# Substitutions in a minibinder against a polymer-forming cytoskeletal protein

The target is a polymer-forming cytoskeletal protein from Alphaproteobacteria, or possibly one domain of it.

Target sequence: MAKLEKNTPNGMSSESVIGSEMEIVGDIKCNGIMRVVGKLEGTINCSELIVEENAKIIGAISADSVSIDGDVTGTIKTEAIEISSNASFSGEVYYARIAIDSGANLEAKLNHDPSGEKARKSVKPAASETDSKPAKTGNPPSDSTG

Starting minibinder, 63 residues: SPWERLSDGRLRLYQRINGYDLILEVDEYDHWFLYLDGELIAMANDRQIAEMVRQQMVALLAQ

The predicted pose of the binder on its target:
Amino acid sequence: MAKLEKNTPNGMSSESVIGSEMEIVGDIKCNGIMRVVGKLEGTINCSELIVEENAKIIGAISADSVSIDGDVTGTIKTEAIEISSNASFSGEVYYARIAIDSGANLEAKLNHDPSGEKARKSVKPAASETDSKPAKTGNPPSDSTG
Amino acid sequence: SPWERLSDGRLRLYQRINGYDLILEVDEYDHWFLYLDGELIAMANDRQIAEMVRQQMVALLAQ
């Protein structure tokens, strides 16, 4: 029964942590793993960003990978992003690979941009309006195919 | 018909848009995979999410 540090909020040696009691307004640059449990308004630049379930970020994120379990509003530029079932994301993401779990709350433009050029080059990242209907295609199946 | 049933039980939707091959697949466990020119670029485990990702990708490719 000896879970020594199960609920210890220790920032393990390889990461920086914005704790649950913190509210930061500003810009953060981190050359490694950043774990956000609290609140941040501003800019984060890091290698790997982990947004915990109760965290809230408003602003801009630039990282090689992003994992979201909490609330993010704004712009994300990354190579890989995972959006978990508890996540809320509103805004835009530029990504090379994206994974989204059932239950995630998304109101976002998903811009595939593996080189980052589309984010800087496109002067009109406007969402295509209701492109909900594929061109004259048949129906997607309502069931997973056996 | 846009959907093809594969021999392993998956469904595949193939679209060619402005020279790009966009493929959406689903397995029997409701795992969705989106490929662009053969490269896996998105995954989801919900049909509505997968369709939203596909539609946004189509819009990007049509520009």
């Amino acid at each position: 029964m000896a879970k020594l540090e199960k609920n210890t909020p220790n920032g393990m040696s390889s990461e920086s942590v914005i704790g649950s009691e913190m509210e930061i307004v500003g810009d953060i640059k981190c050359n490694g793993i950043m774990r956000v449990v609290g609140k941040l308004e501003g800019t984060i630049n890091c290698s790997e960003l982990i947004v915990e379930e109760n965290a809230k970020i408003i602003g801009a994120i630039s990282a090689d990978s992003v994992s979201i379990d909490g609330d993010v509003t704004g712009t994300i530029k990354t190579e890989a992003i995972e959006i978990s079932s508890n996540a809320s994301f509103s805004g835009e993401v530029y990504y090379a690979r994206i994974a989204i779990d059932s239950g995630a709350n998304l109101e976002a433009k998903l811009n595939h941009d593996p080189s980052g050029e589309k984010a800087r080059k496109s002067v009109k990242p406007a969402a295509s309006e209701t492109d909900s209907k594929p061109a004259k295609t048949g129906n997607p199946p309502s069931d997973s195919t056996g | 018909s846009p959907w093809e049933r594969l021999s392993d039980g998956r469904l595949r939707l193939y679209q060619r848009i402005n020279g790009y091959d966009l493929i959406l697949e689903v397995d029997e466990y409701d795992h969705w995979f989106l490929y662009l020119d053969g490269e896996l670029i998105a995954m989801a485990n919900d049909r509505q999410i997968a369709e939203m990702v596909r539609q946004q990708m189509v819009a990007l490719l049509a520009q």

The site consists of target strands and loops between Y95 and H112. In the starting model, binder I41 and M43 pair their strand backbone with target I98 and I100, while binder N45 and D46 meet the target loop at D101 and S102. A binder helix lays I49, M52, V53, Q56, M57 and L60 against target I100 and the stretch from L106 to H112.

All structures and binding outcomes here are computer predictions, not measurements. Each candidate is made from the best design so far and compared with it, and every substitution is in the binder.

1. Computationally, the binder carrying E28R and N45A binds less well than the starting design. Binder N45 hydrogen-bonds to target D101 and the backbone of S102, which an alanine side chain cannot do, while loop residue E28 has no lasting target contact. Losing those bonds is a plausible cause, but the candidate cannot be placed reliably and neither substitution is tested alone. Both are dropped.

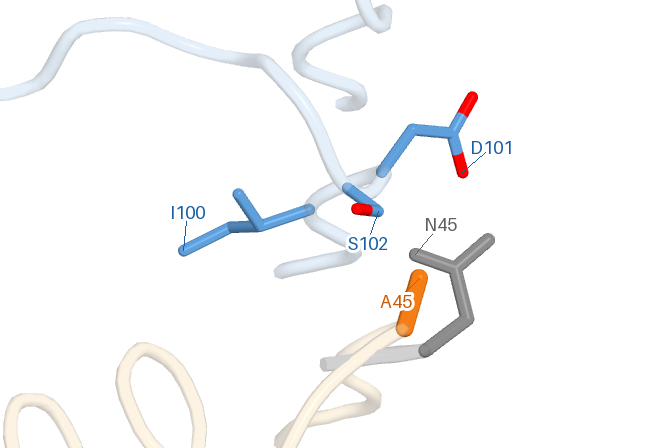
N45A beside target I100, D101 and S102, with the old side chain gray, the new one orange and target residues blue. These views use one predicted model apiece and draw its polar contacts as dashes; the discussion ignores those that don't recur across predictions.

2. Binding is evaluated for D8N and E51M, which together greatly help predicted binding. Neither loop position 8 nor helix position 51 touches the target steadily, before or after. The binder shifts, and its M52 loses contact with target L106. Removing two negative charges may matter, but the contacts do not explain the gain. Both substitutions are carried forward.

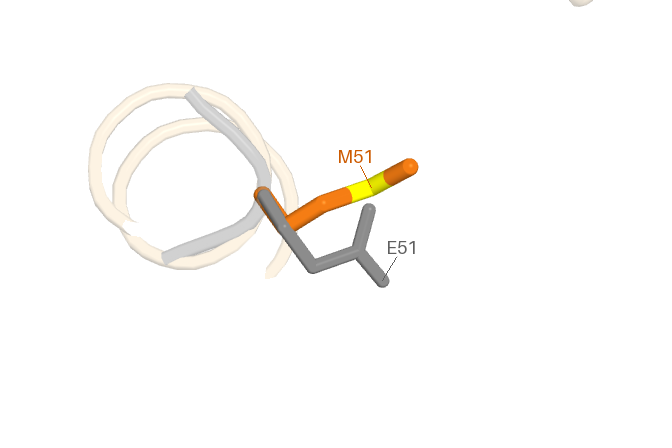
E51M, with no target residue close enough to be drawn.

3. When D46L and Q56H are applied, modelled binding weakens sharply. Binder D46 rests against target S102, and Q56 reaches from the helix to hydrogen-bond with the backbone of target A108 and L110. No dependable arrangement emerges for the candidate. Histidine may fail to reproduce glutamine's bonds, and leucine may suit the polar loop poorly. The pair is discarded.

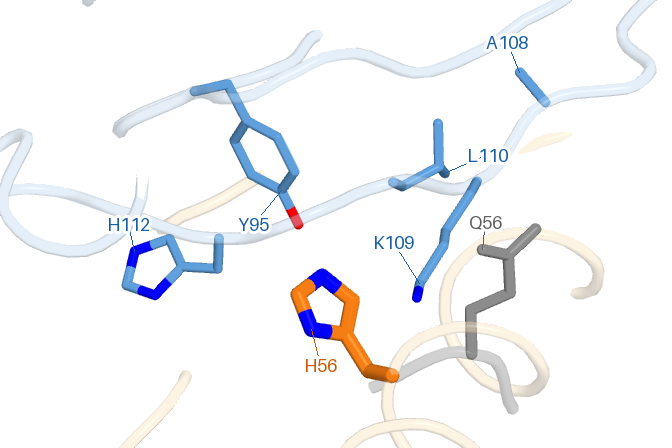
Q56H with target Y95, A108, K109, L110 and H112.

4. Incorporating L40F is predicted to reduce affinity greatly. On the binder's pairing strand, L40 only grazes target R97, whereas phenylalanine presses against it. The binder moves, bringing its A42 against target I98. More contact need not mean a better fit, and the bulky ring may push the strand out of its preferred position. L40 stays.

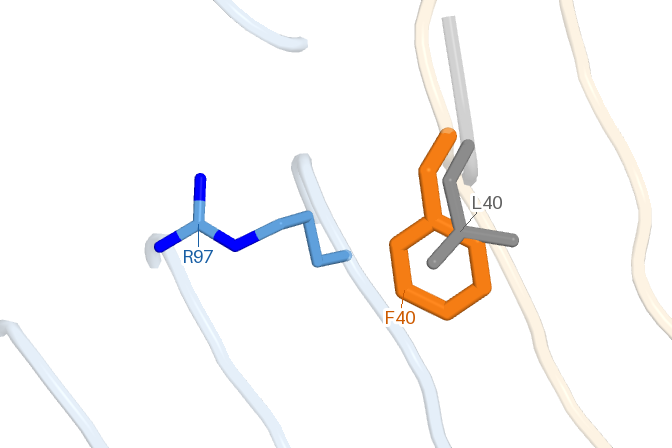
L40F beside target R97.

5. The binder carrying A44E and I49T compares very unfavorably in computed binding with the best design so far. Strand residue A44 lightly touches target I100, and helix residue I49 sits against the same side chain. Placing a charge and a hydroxyl near this hydrophobic residue could be costly, though the modelled complex is too uncertain to show it. Neither substitution is kept.

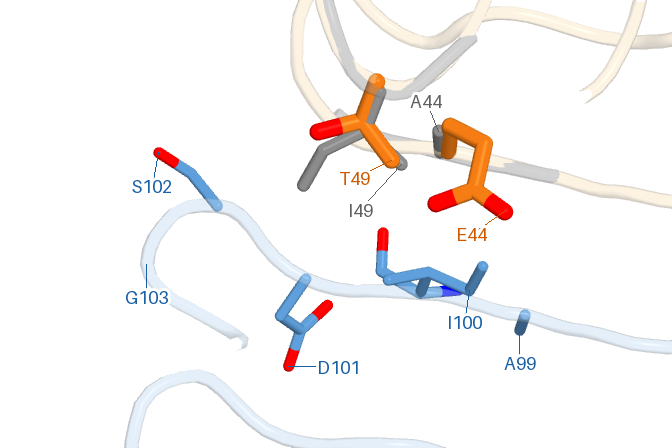
A44E and I49T with target A99, I100, D101, S102 and G103.

6. Evaluation of A42M indicates that it badly hurts predicted binding. The small strand alanine just brushes target I98, while methionine makes fuller contact. The binder shifts, and its D46 gains a hydrogen bond to target S102. These added contacts do not account for the loss, although crowding beside the paired strands might. A42 is retained.

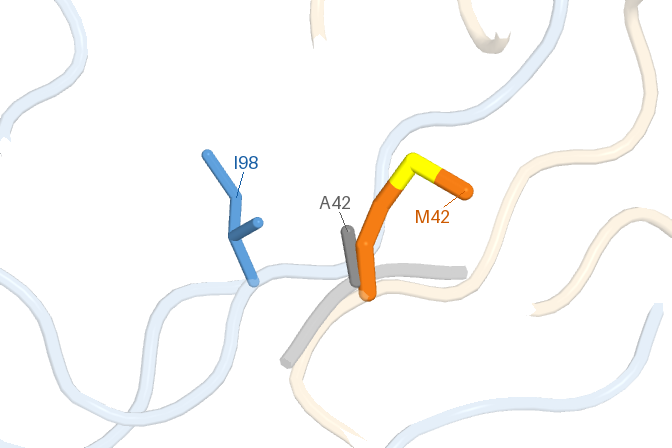
A42M beside target I98.

7. With L60K applied, the hold on the target is expected to weaken greatly. Binder L60, near the end of the helix, lies against target N111, and the lysine variant has no trustworthy placement. One possibility is that a positive charge is unwelcome near target K109 and K118. The substitution is set aside.

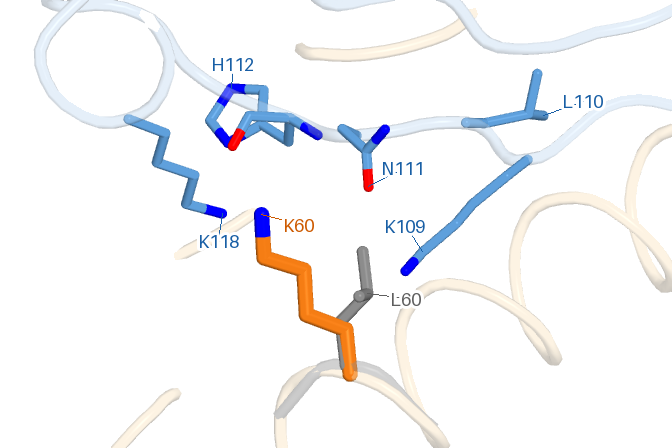
L60K with target K109, L110, N111, H112 and K118.

8. Incorporating M43E is predicted to boost affinity. Like methionine, glutamate pairs its backbone with target I98 and I100 and rests against A99. The binder adjusts so that its N45 gains contact with target S102. Backbone pairing can survive a change of side chain, and the negative charge may complement nearby target R97, although no salt bridge is seen. M43E joins the best design so far.

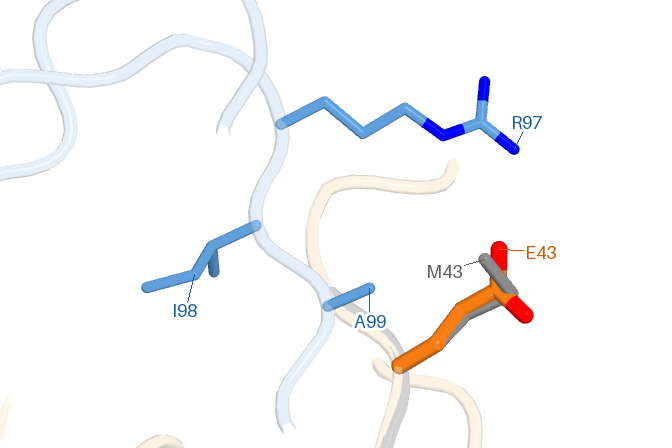
M43E with target R97, I98 and A99.

9. Computationally, the candidate with L40M and D46S binds less favorably. In the best design so far, binder L40 now lies against target R97, and D46 against S102. Both replacements only skim those partners. As the binder shifts, target S102 loses its packing with binder N45 and meets I49 instead. Looser contact at both ends of the strand may explain the decline, and the pair is dropped.

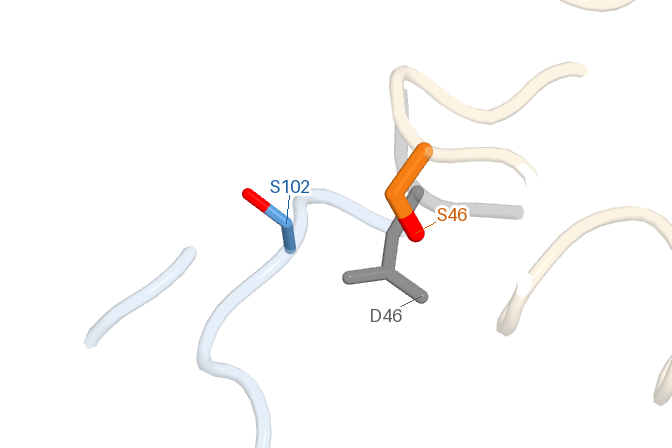
D46S beside target S102.

10. Binding is evaluated for Q56M, which severely hurts it in the prediction. Binder Q56 hydrogen-bonds to the backbone of target A108 and L110 while lying against K109 and L110. Methionine is similar in size but lacks the amide, and the candidate finds no clear position on the target. This suggests that filling the space is not enough. Q56 stays.

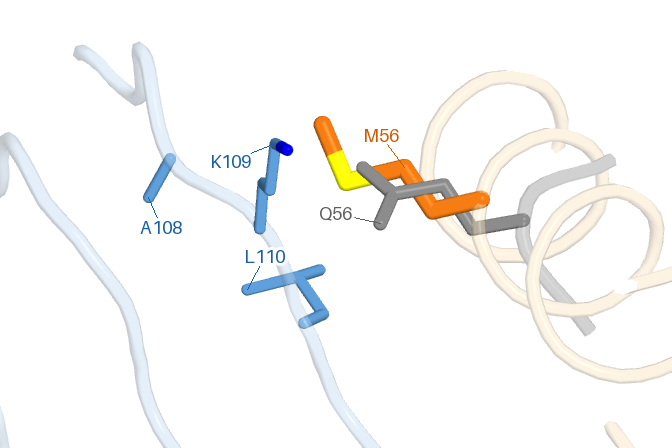
Q56M with target A108, K109 and L110.

11. When Q56L is applied, predicted binding becomes far weaker. Leucine's side chain cannot hydrogen-bond to target A108 or L110, and again the binder cannot be placed with confidence. Alongside the methionine result, this points to a need for glutamine's amide, which can both donate to and accept from an exposed strand edge. The substitution is discarded.

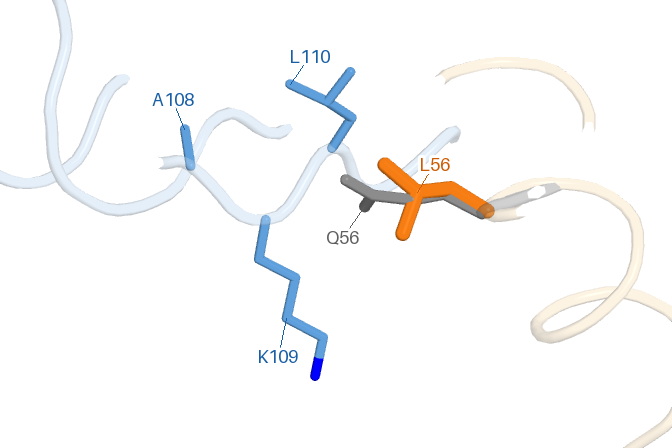
Q56L with target A108, K109 and L110.

12. Introducing L60Q is expected to raise affinity. By this stage, binder L60 makes only glancing contact with target L110, N111 and H112. With a shift of the binder, glutamine settles against H112 and hydrogen-bonds to its backbone. A neutral amide seems to suit this spot better than either leucine or the charged lysine tried earlier. L60Q is carried forward.

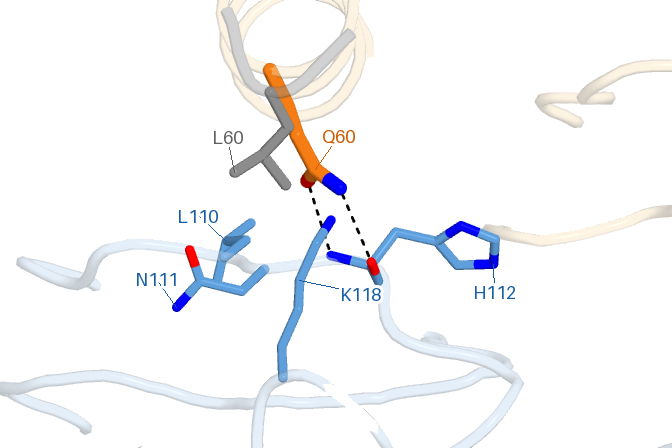
L60Q with target L110, N111, H112 and K118.

13. In the calculation, the binder carrying F33S and D46E binds comparably to the best design so far. Strand position 33 has no stable target contact with either side chain. Binder E46 keeps the contact with target S102 and adds a hydrogen bond to it. That bond may be worth little in competition with water, or F33S may offset it. The pair is not adopted.

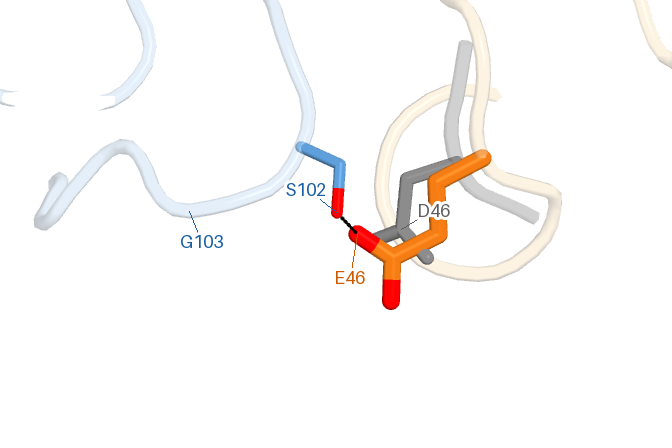
D46E beside target S102 and G103.

14. Evaluated together, N45K and I49G neither help nor hurt predicted binding. Lysine trades asparagine's hydrogen bonds for a salt bridge with target D101 and a backbone bond with I100. Glycine gives up most of isoleucine's contact with I100, but the binder shifts, bringing its M52 against target L106 and its V53 against I98. Gains and losses may cancel. The best design so far is unchanged.

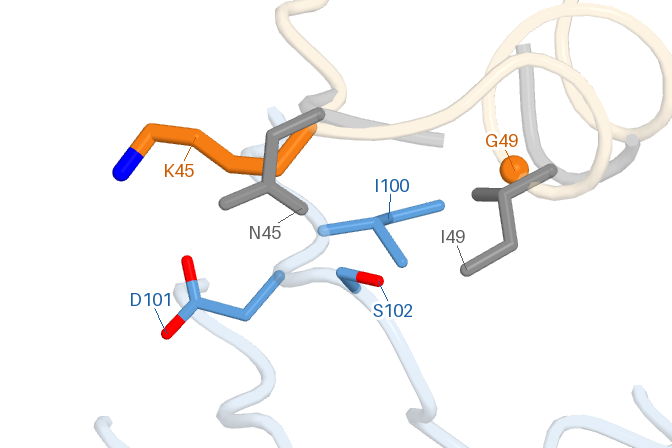
N45K and I49G with target I100, D101 and S102.

15. When V53F is applied, the modelled interaction weakens greatly. Valine on the binder helix touches target L110, while phenylalanine also reaches I98 and I100. The binder moves, its M52 trading target L110 for L106 and its Q60 meeting N111. The ring may be too large for this space, displacing the helix despite the added contacts. V53 is retained.

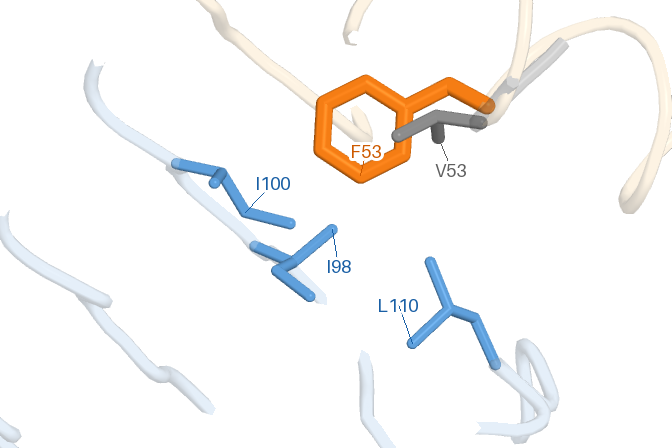
V53F with target I98, I100 and L110.

16. Incorporating V53P is predicted to cut affinity steeply. Where valine fits against target L110, the proline variant yields no reliable complex. Proline lacks the backbone hydrogen that a helix needs, so it probably distorts the segment that also presents binder M52 and Q56. It is dropped.

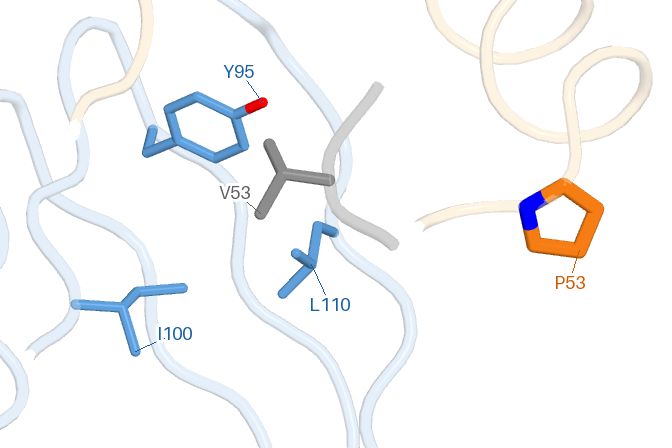
V53P with target Y95, I100 and L110.

17. Computationally, the binder carrying I41T binds about as well as the best design so far. Threonine preserves both the backbone hydrogen bond with target I98 and the contact with H112. Both side chains are beta-branched and suit a strand, so shape may matter more than hydrophobicity here. I41 stays.

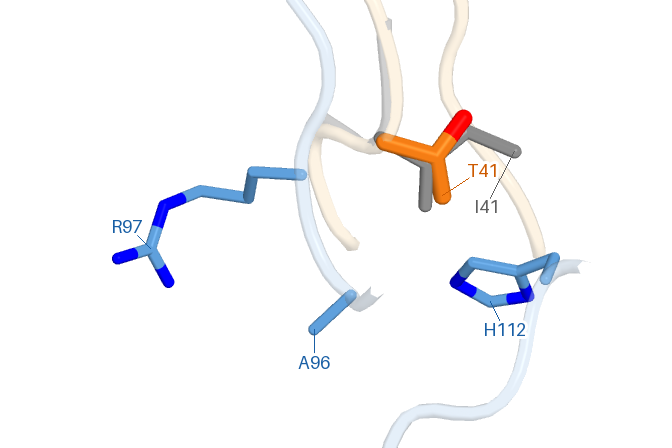
I41T with target A96, R97 and H112.

The best design overall is candidate 12, which carries D8N, M43E, E51M and L60Q. Its predicted binding is far better than that of the start, and its interface is modelled with confidence.

Final sequence: SPWERLSNGRLRLYQRINGYDLILEVDEYDHWFLYLDGELIAEANDRQIAMMVRQQMVAQLAQ

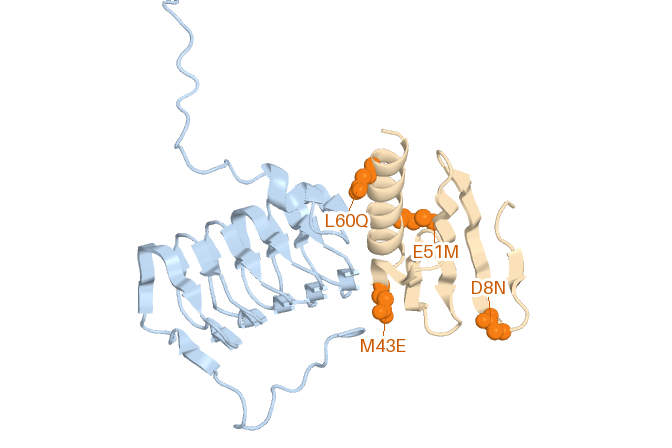
The whole final complex, with the target pale blue, the binder pale orange and side chains that differ from the start as orange spheres.

The predictions favor a binder strand that pairs with target I98 and I100 through positions 41 and 43, with isoleucine or threonine at 41 and glutamate over methionine at 43. Beside these, they prefer leucine at 40 and alanine at 42 to the bulkier residues tried. In the binder loop, they favor polar partners for target D101 and S102, such as asparagine at 45 and an acidic residue at 46. Lysine at 45 is tolerated together with glycine at 49. D8N and E51M are favored as a pair, without steady target contact.

On the binder helix, the predictions favor moderately sized hydrophobic residues against target L110, as M52 and V53 provide. They also favor glutamines that bond to the target backbone, Q56 at A108 and L110 and Q60 at H112. They argue against combining A44E with I49T near target I100, and against phenylalanine or proline at 53, lysine at 60 and hydrophobic replacements for Q56.